Q: The target is an Hpt domain-containing protein from Parvularcula: MGQIIDDEQITMLVQGAGVEAVIPILEAYWESNDELTAALEKGISAESPTDIAATAHGLKGSSANLGAMLVADRAKEIELAAKSGDLNMVRELFQKLPKDIAETRTAFDAIIESAAA

The starting nanobody, numbered sequentially along its chain: QVQLVEYGGGSVQAGGYLRLSCVASGSISIFNYMGWYRQAPGKERELVASITRFGNTRYADSVKGRFTISRDNAKNTVYLQMNSLKPEDTAVYYCAAVHIADDFSLYWGQGTQVTVSS

A: All structures and effects on binding here are predicted, not measured.

Q: The first step is Y33F with N56D. The binder's Tyr33 rests on target Pro24 and Ile25, and its Asn56 hydrogen-bonds to target Glu31. What happens?

A: The pair is predicted to be very harmful, and the starting design stays. No reliable binding arrangement emerges, but Asp56 would plausibly repel the acidic Glu31.

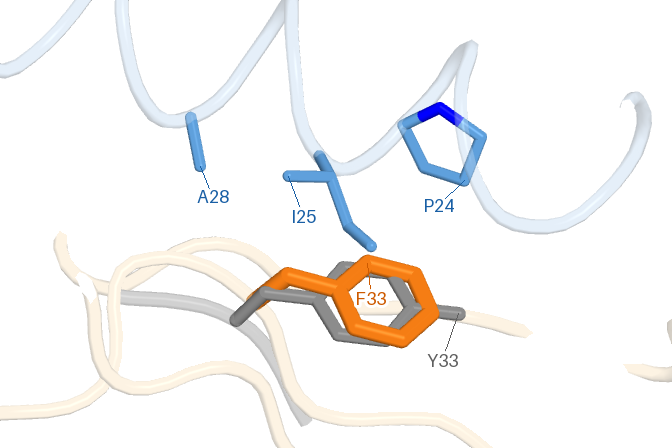
Y33F overlaid on the earlier pose, with the old side chain gray, the new one orange, and target Pro24, Ile25 and Ala28 blue. These views use one predicted model apiece and draw its polar contacts as dashes; the description keeps to bonds found in a majority of the models.

Q: What about V98T and F104M? Both original residues touch target Ile25, and Phe104 also reaches Gln9, Leu13, Asn65 and Leu66.

A: This is a poorer predicted binder, with uncertain placement. A polar threonine and a flexible methionine may cover this largely hydrophobic patch less well.

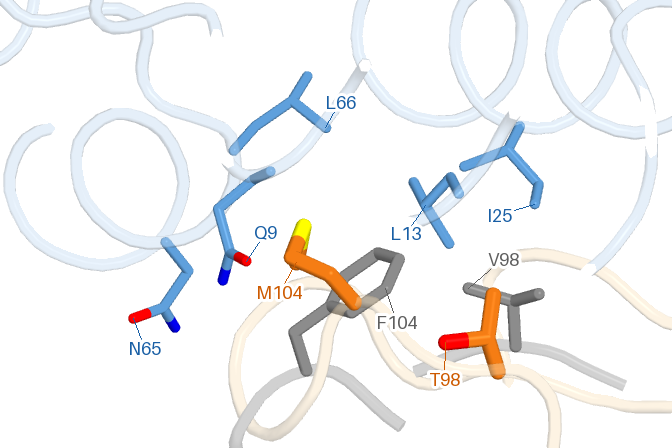
F104M and V98T near target Leu13, Ile25 and Leu66.

Q: And F104Y with R58Y, where Arg58 forms a salt bridge to target Glu27?

A: It is inferior by the score, and its contacts are unresolved. Tyrosine cannot supply the positive charge, though the added hydroxyl at binder position 104 could also matter.

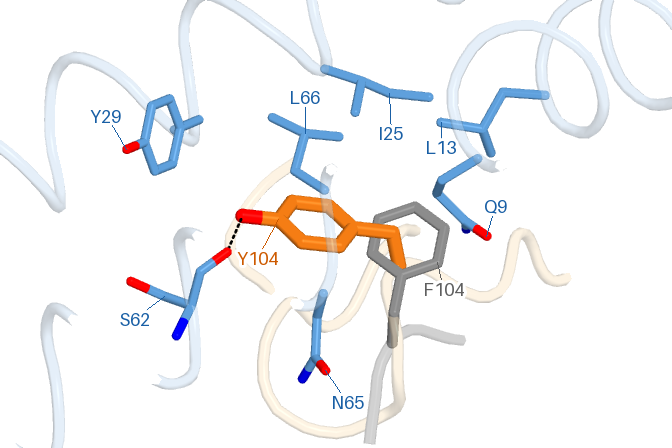
F104Y among target Leu13, Ile25, Tyr29 and Asn65.

Q: Suppose Y33F, over target Pro24 and Ile25, comes with R58K, opposite Glu27?

A: That is expected to be a much weaker binder. Both edits are conservative, and without a dependable structure the size of the loss is unexplained.

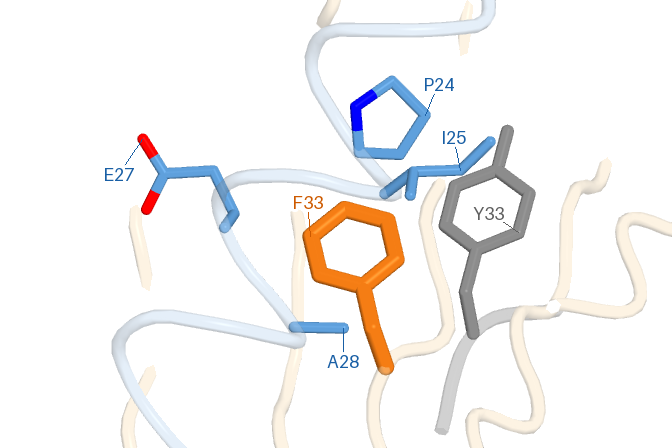
Y33F beside target Pro24, Ile25, Glu27 and Ala28.

Q: Next come T52K, R58V and F104H. Thr52 touches target Ala28 and hydrogen-bonds to Glu31; the others meet Glu27 and the Leu13 patch.

A: The variant is far inferior by the score and cannot be placed reliably. Three contact sites change together, so none takes the blame alone.

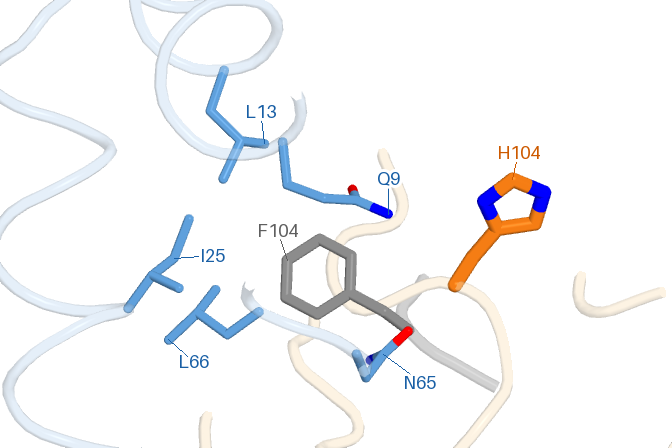
F104H with target Gln9, Leu13, Ile25 and Leu66.

Q: How about R53S, D102Y and L106N? Arg53 pairs with target Glu35, Asp102 has a backbone hydrogen bond with target Asn65, and Leu106 grazes target Ala17.

A: They are predicted to be very harmful. The geometry is uncertain, but losing the salt bridge probably contributes.

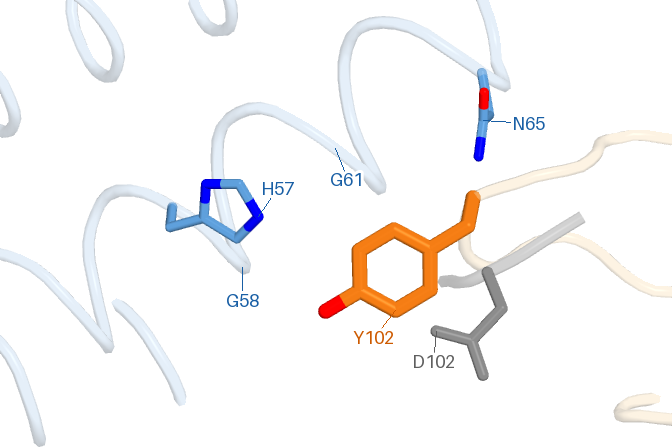
D102Y near target His57, Gly61 and Asn65.

Q: Still from the start, what do I100L and D102G do? Ile100 contacts target Ala28, Tyr29 and Ser62, and both positions make backbone hydrogen bonds with Asn65.

A: They are predicted to be harmless, but bring no gain and are not kept. Leu100 retains only Tyr29, while Gly102 preserves its backbone bond, suggesting that the aspartate side chain is dispensable.

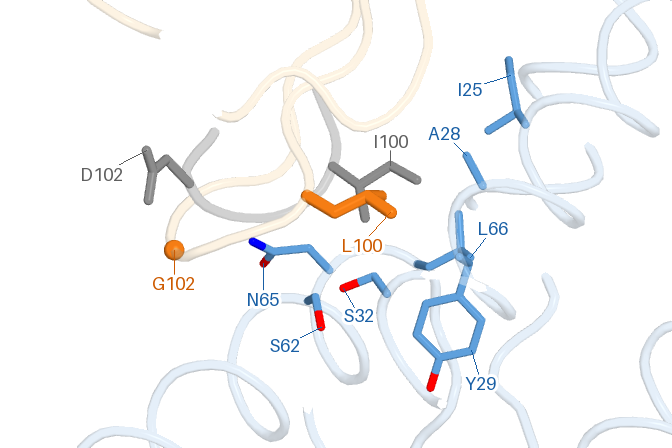
I100L and D102G with target Ala28, Tyr29, Ser62 and Asn65.

Q: And N32H, N56R and D102P? The binder's Asn32 skims target Ala28 and Ser32; the other two bond to Glu31 and Asn65, respectively.

A: The result is about level by the score, so the start stays. Arg56 forms a salt bridge with Glu31, Pro102 keeps the backbone bond, and binder Ala101 reaches target Ser62. Looser contact between Arg58 and target Glu27 may offset the gains.

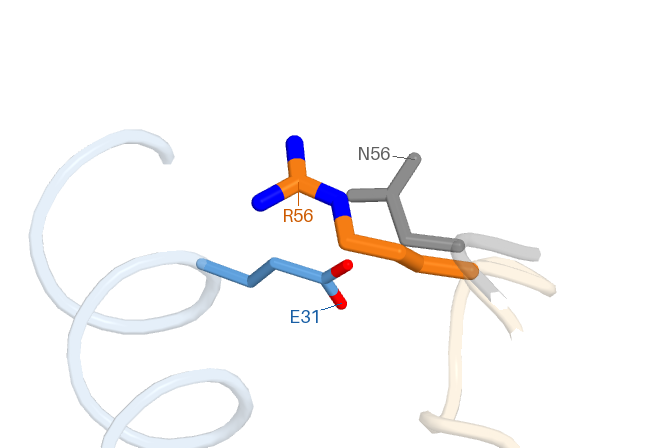
N56R opposite target Glu31.

Q: What if Y33F, on target Pro24 and Ile25, joins T52L, at the contact with Ala28 and Glu31?

A: This is a better predicted binder and becomes the best design so far. Phe33 keeps its partners, while Leu52 trades a hydrogen bond for broader contact across target Pro24, Glu27, Ala28 and Glu31. Binder Tyr37 and Leu106 now engage target Ala17, and Leu47 meets target Ala21. Neither edit is isolated, but Phe33 evidently can work, which casts suspicion on its earlier companions.

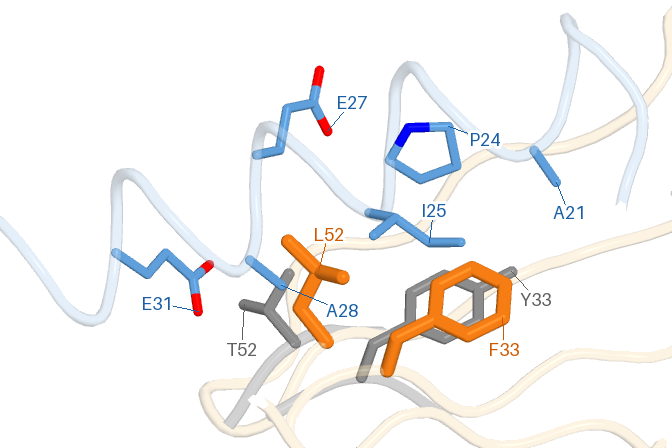
T52L and Y33F against target Pro24, Ile25, Glu27 and Glu31.

Q: From there, consider L52R, R58Q and I100H. Leu52 lies along that target helix, Arg58 pairs with its Glu27, and Ile100 sits against its Tyr29.

A: The variant is expected to be a far weaker binder. Arg52 takes over the Glu27 salt bridge, but Gln58 and His100 make no lasting contact, and Arg53 loses target Glu35. The new bridge apparently cannot cover those losses.

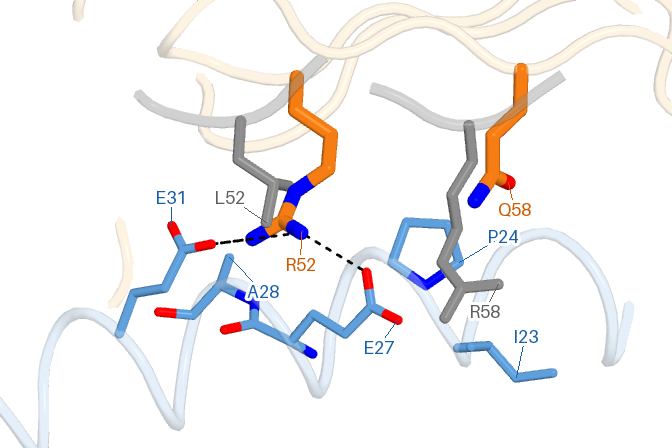
L52R and R58Q near target Pro24, Glu27 and Glu31.

Q: What of L52N, N56G and V98L? Beside Leu52's patch, Asn56 now only brushes target Glu31, and Val98 touches target Ile25.

A: This is a much poorer predicted binder, with no trustworthy arrangement. Asparagine may offer neither leucine's packing nor threonine's bonding geometry, though the other edits could be responsible.

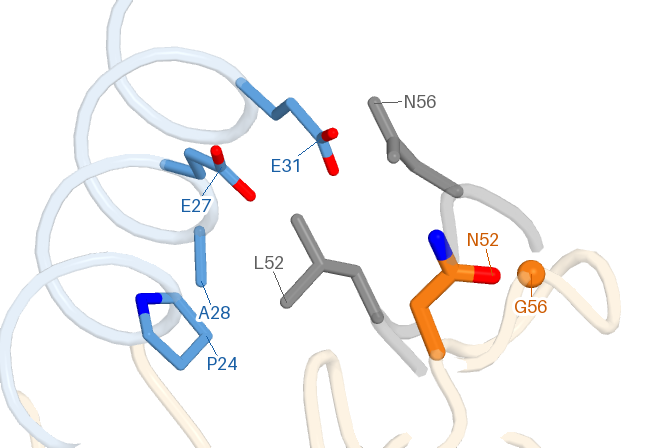
L52N and N56G with target Pro24, Glu27, Ala28 and Glu31.

Q: And S50P, R53P and L106P, whose original residues contact target Pro24, Glu35 and Ala17, respectively?

A: They are predicted to be very harmful, and the complex is ill defined. Prolines may distort the binder's backbone, and the charge facing Glu35 disappears.

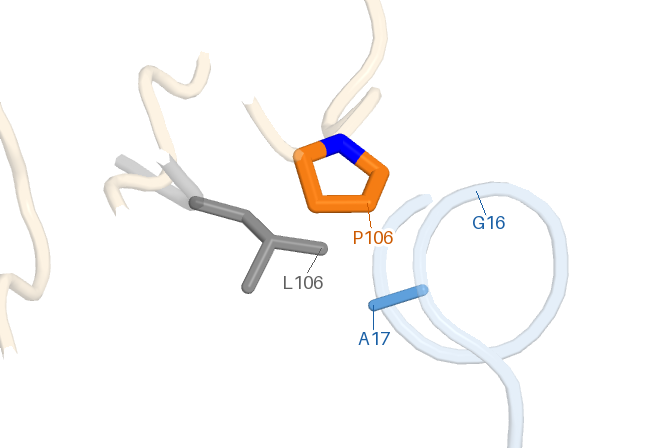
L106P beside target Gly16 and Ala17.

Q: Next are R53N, R58K and D103S. The arginines pair with target Glu35 and Glu27, and Asp103 has a backbone hydrogen bond with target Gln9.

A: The combination is far inferior by the score, with no reliable contacts. Both variants containing Lys58 fare badly, as do all those replacing Arg53, so either edit is suspect.

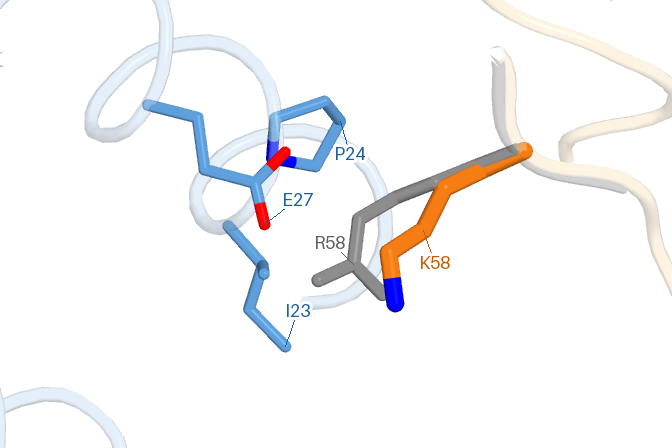
R58K overlaid on the earlier pose, near target Ile23, Pro24 and Glu27.

Q: How about R58H with I100L? Arg58 meets target Pro24 and Glu27; Ile100 meets target Ala28, Tyr29, Ser62 and Asn65.

A: The pair is predicted to be helpful and is carried forward. His58 stays on Pro24 and hydrogen-bonds to Glu27, so a salt bridge there seems optional. Leu100 exchanges Ser62 for target Leu66, perhaps a better hydrophobic match, while binder Val98 and Phe104 leave Ile25.

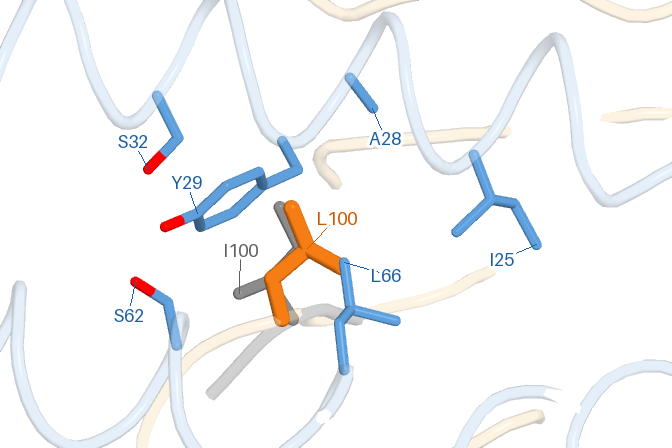
I100L among target Ala28, Tyr29, Ser62 and Leu66.

Q: Then L52T with D103S? Leu52 now touches target Glu27, Ala28 and Glu31, and Asp103 hardly reaches target Asn65.

A: This is superior by the score and becomes the best design so far. Thr52 regains its hydrogen bond to Glu31, Ser103 remains peripheral, and His58 loses its bond to Glu27. The restored hydroxyl may help, and leucine may not have driven the earlier gain.

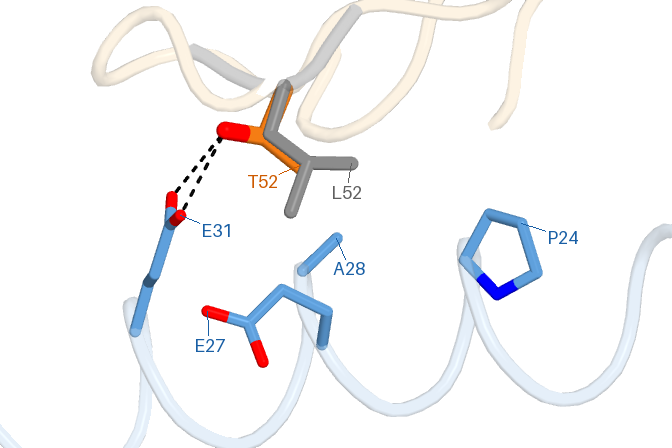
L52T facing target Glu27, Ala28 and Glu31.

Q: What about F33Y and T52F, where Phe33 covers target Pro24 and Ile25 and Thr52 holds target Glu31?

A: That is expected to be a much weaker binder. Its placement is uncertain, but a bulky ring at binder position 52 cannot keep the hydrogen bond and may crowd the helix.

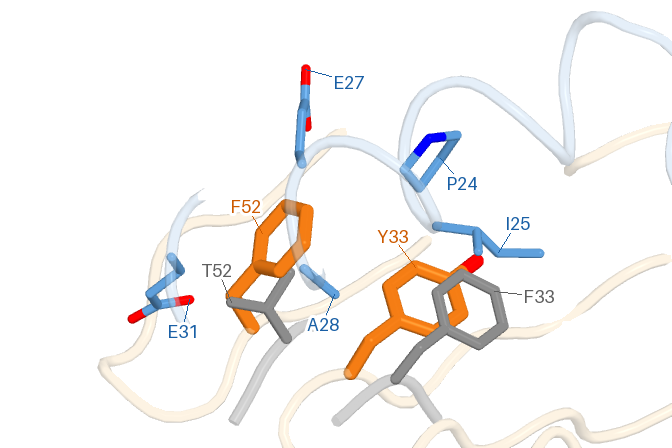
T52F and F33Y near target Pro24, Ile25, Ala28 and Glu31.

Q: And N56R with D102V? Asn56 hydrogen-bonds to target Glu31, while Asp102 only grazes target Asn65.

A: They are predicted to be harmless, without improvement, and are not adopted. Arg56 bridges to both Glu27 and Glu31, Val102 stays marginal, and Leu106 leaves target Gly16. The cost of stripping water from the charges may cancel their attraction.

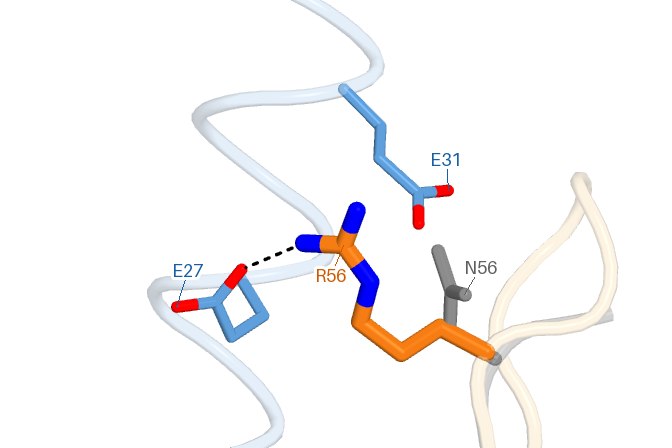
N56R with target Glu27 and Glu31.

Q: What do F54G, D102V and F104S give? Phe54 lies against target Glu31 and Glu35, Asp102 skims target Asn65, and Phe104 no longer has a steady partner.

A: They give a better predicted binder and are kept. Gly54 makes a backbone hydrogen bond with Glu31, Val102 makes one with Asn65, and Ser104 bonds to Asn65's backbone. Small residues may allow a closer approach where the rings contribute little, though the credit cannot be divided.

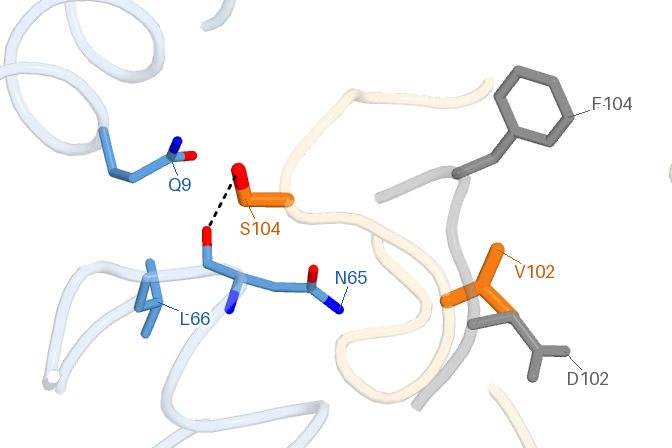
F104S and D102V near target Gln9, Asn65 and Leu66, with the old binder overlaid on the new pose.

Q: Which design is best overall?

A: That one, a far better predicted binder than the start, with a confidently modelled interface. It carries Y33F, F54G, R58H, I100L, D102V, D103S and F104S: QVQLVEYGGGSVQAGGYLRLSCVASGSISIFNFMGWYRQAPGKERELVASITRGGNTHYADSVKGRFTISRDNAKNTVYLQMNSLKPEDTAVYYCAAVHLAVSSSLYWGQGTQVTVSS

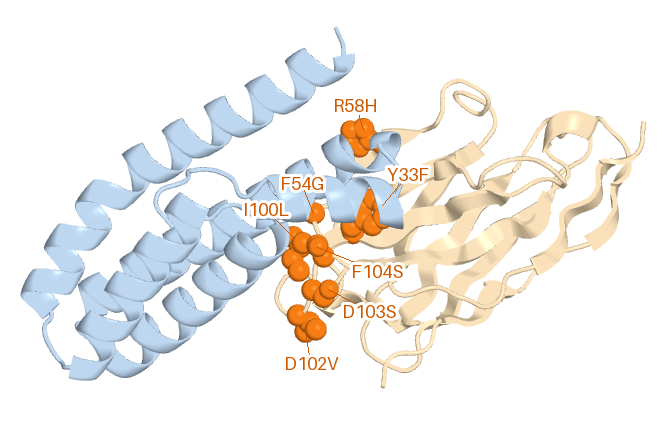
The final complex, with the target pale blue, the binder pale orange and side chains that differ from the start as orange spheres.

Q: What does this target want from a binder?

A: The predictions favor hydrophobic contacts bordered by hydrogen bonds. Binder Phe33 covers target Pro24 and Ile25, and aliphatic Leu100 fits against target Tyr29 and Leu66. Binder Tyr37, Leu47 and Leu106 hold the target's stretch from Ala17 to Ala21.

Along the target's acidic face, they favor Arg53 for Glu35, His58 for Glu27, and compact hydrogen-bonding residues, Thr52, Gly54 and Asn56, around Glu31. Target Asn65 is held through backbone bonds, so binder position 102 accepts varied side chains. Serine suits position 104 in the final design, although variants replacing Phe104 while it is well packed all fare worse.

With the caution that every edit comes in a group, the predictions argue against removing Arg53, placing aspartate at 56 or lysine at 58, putting positive or aromatic side chains at 52, and introducing prolines together at 50, 53 and 106.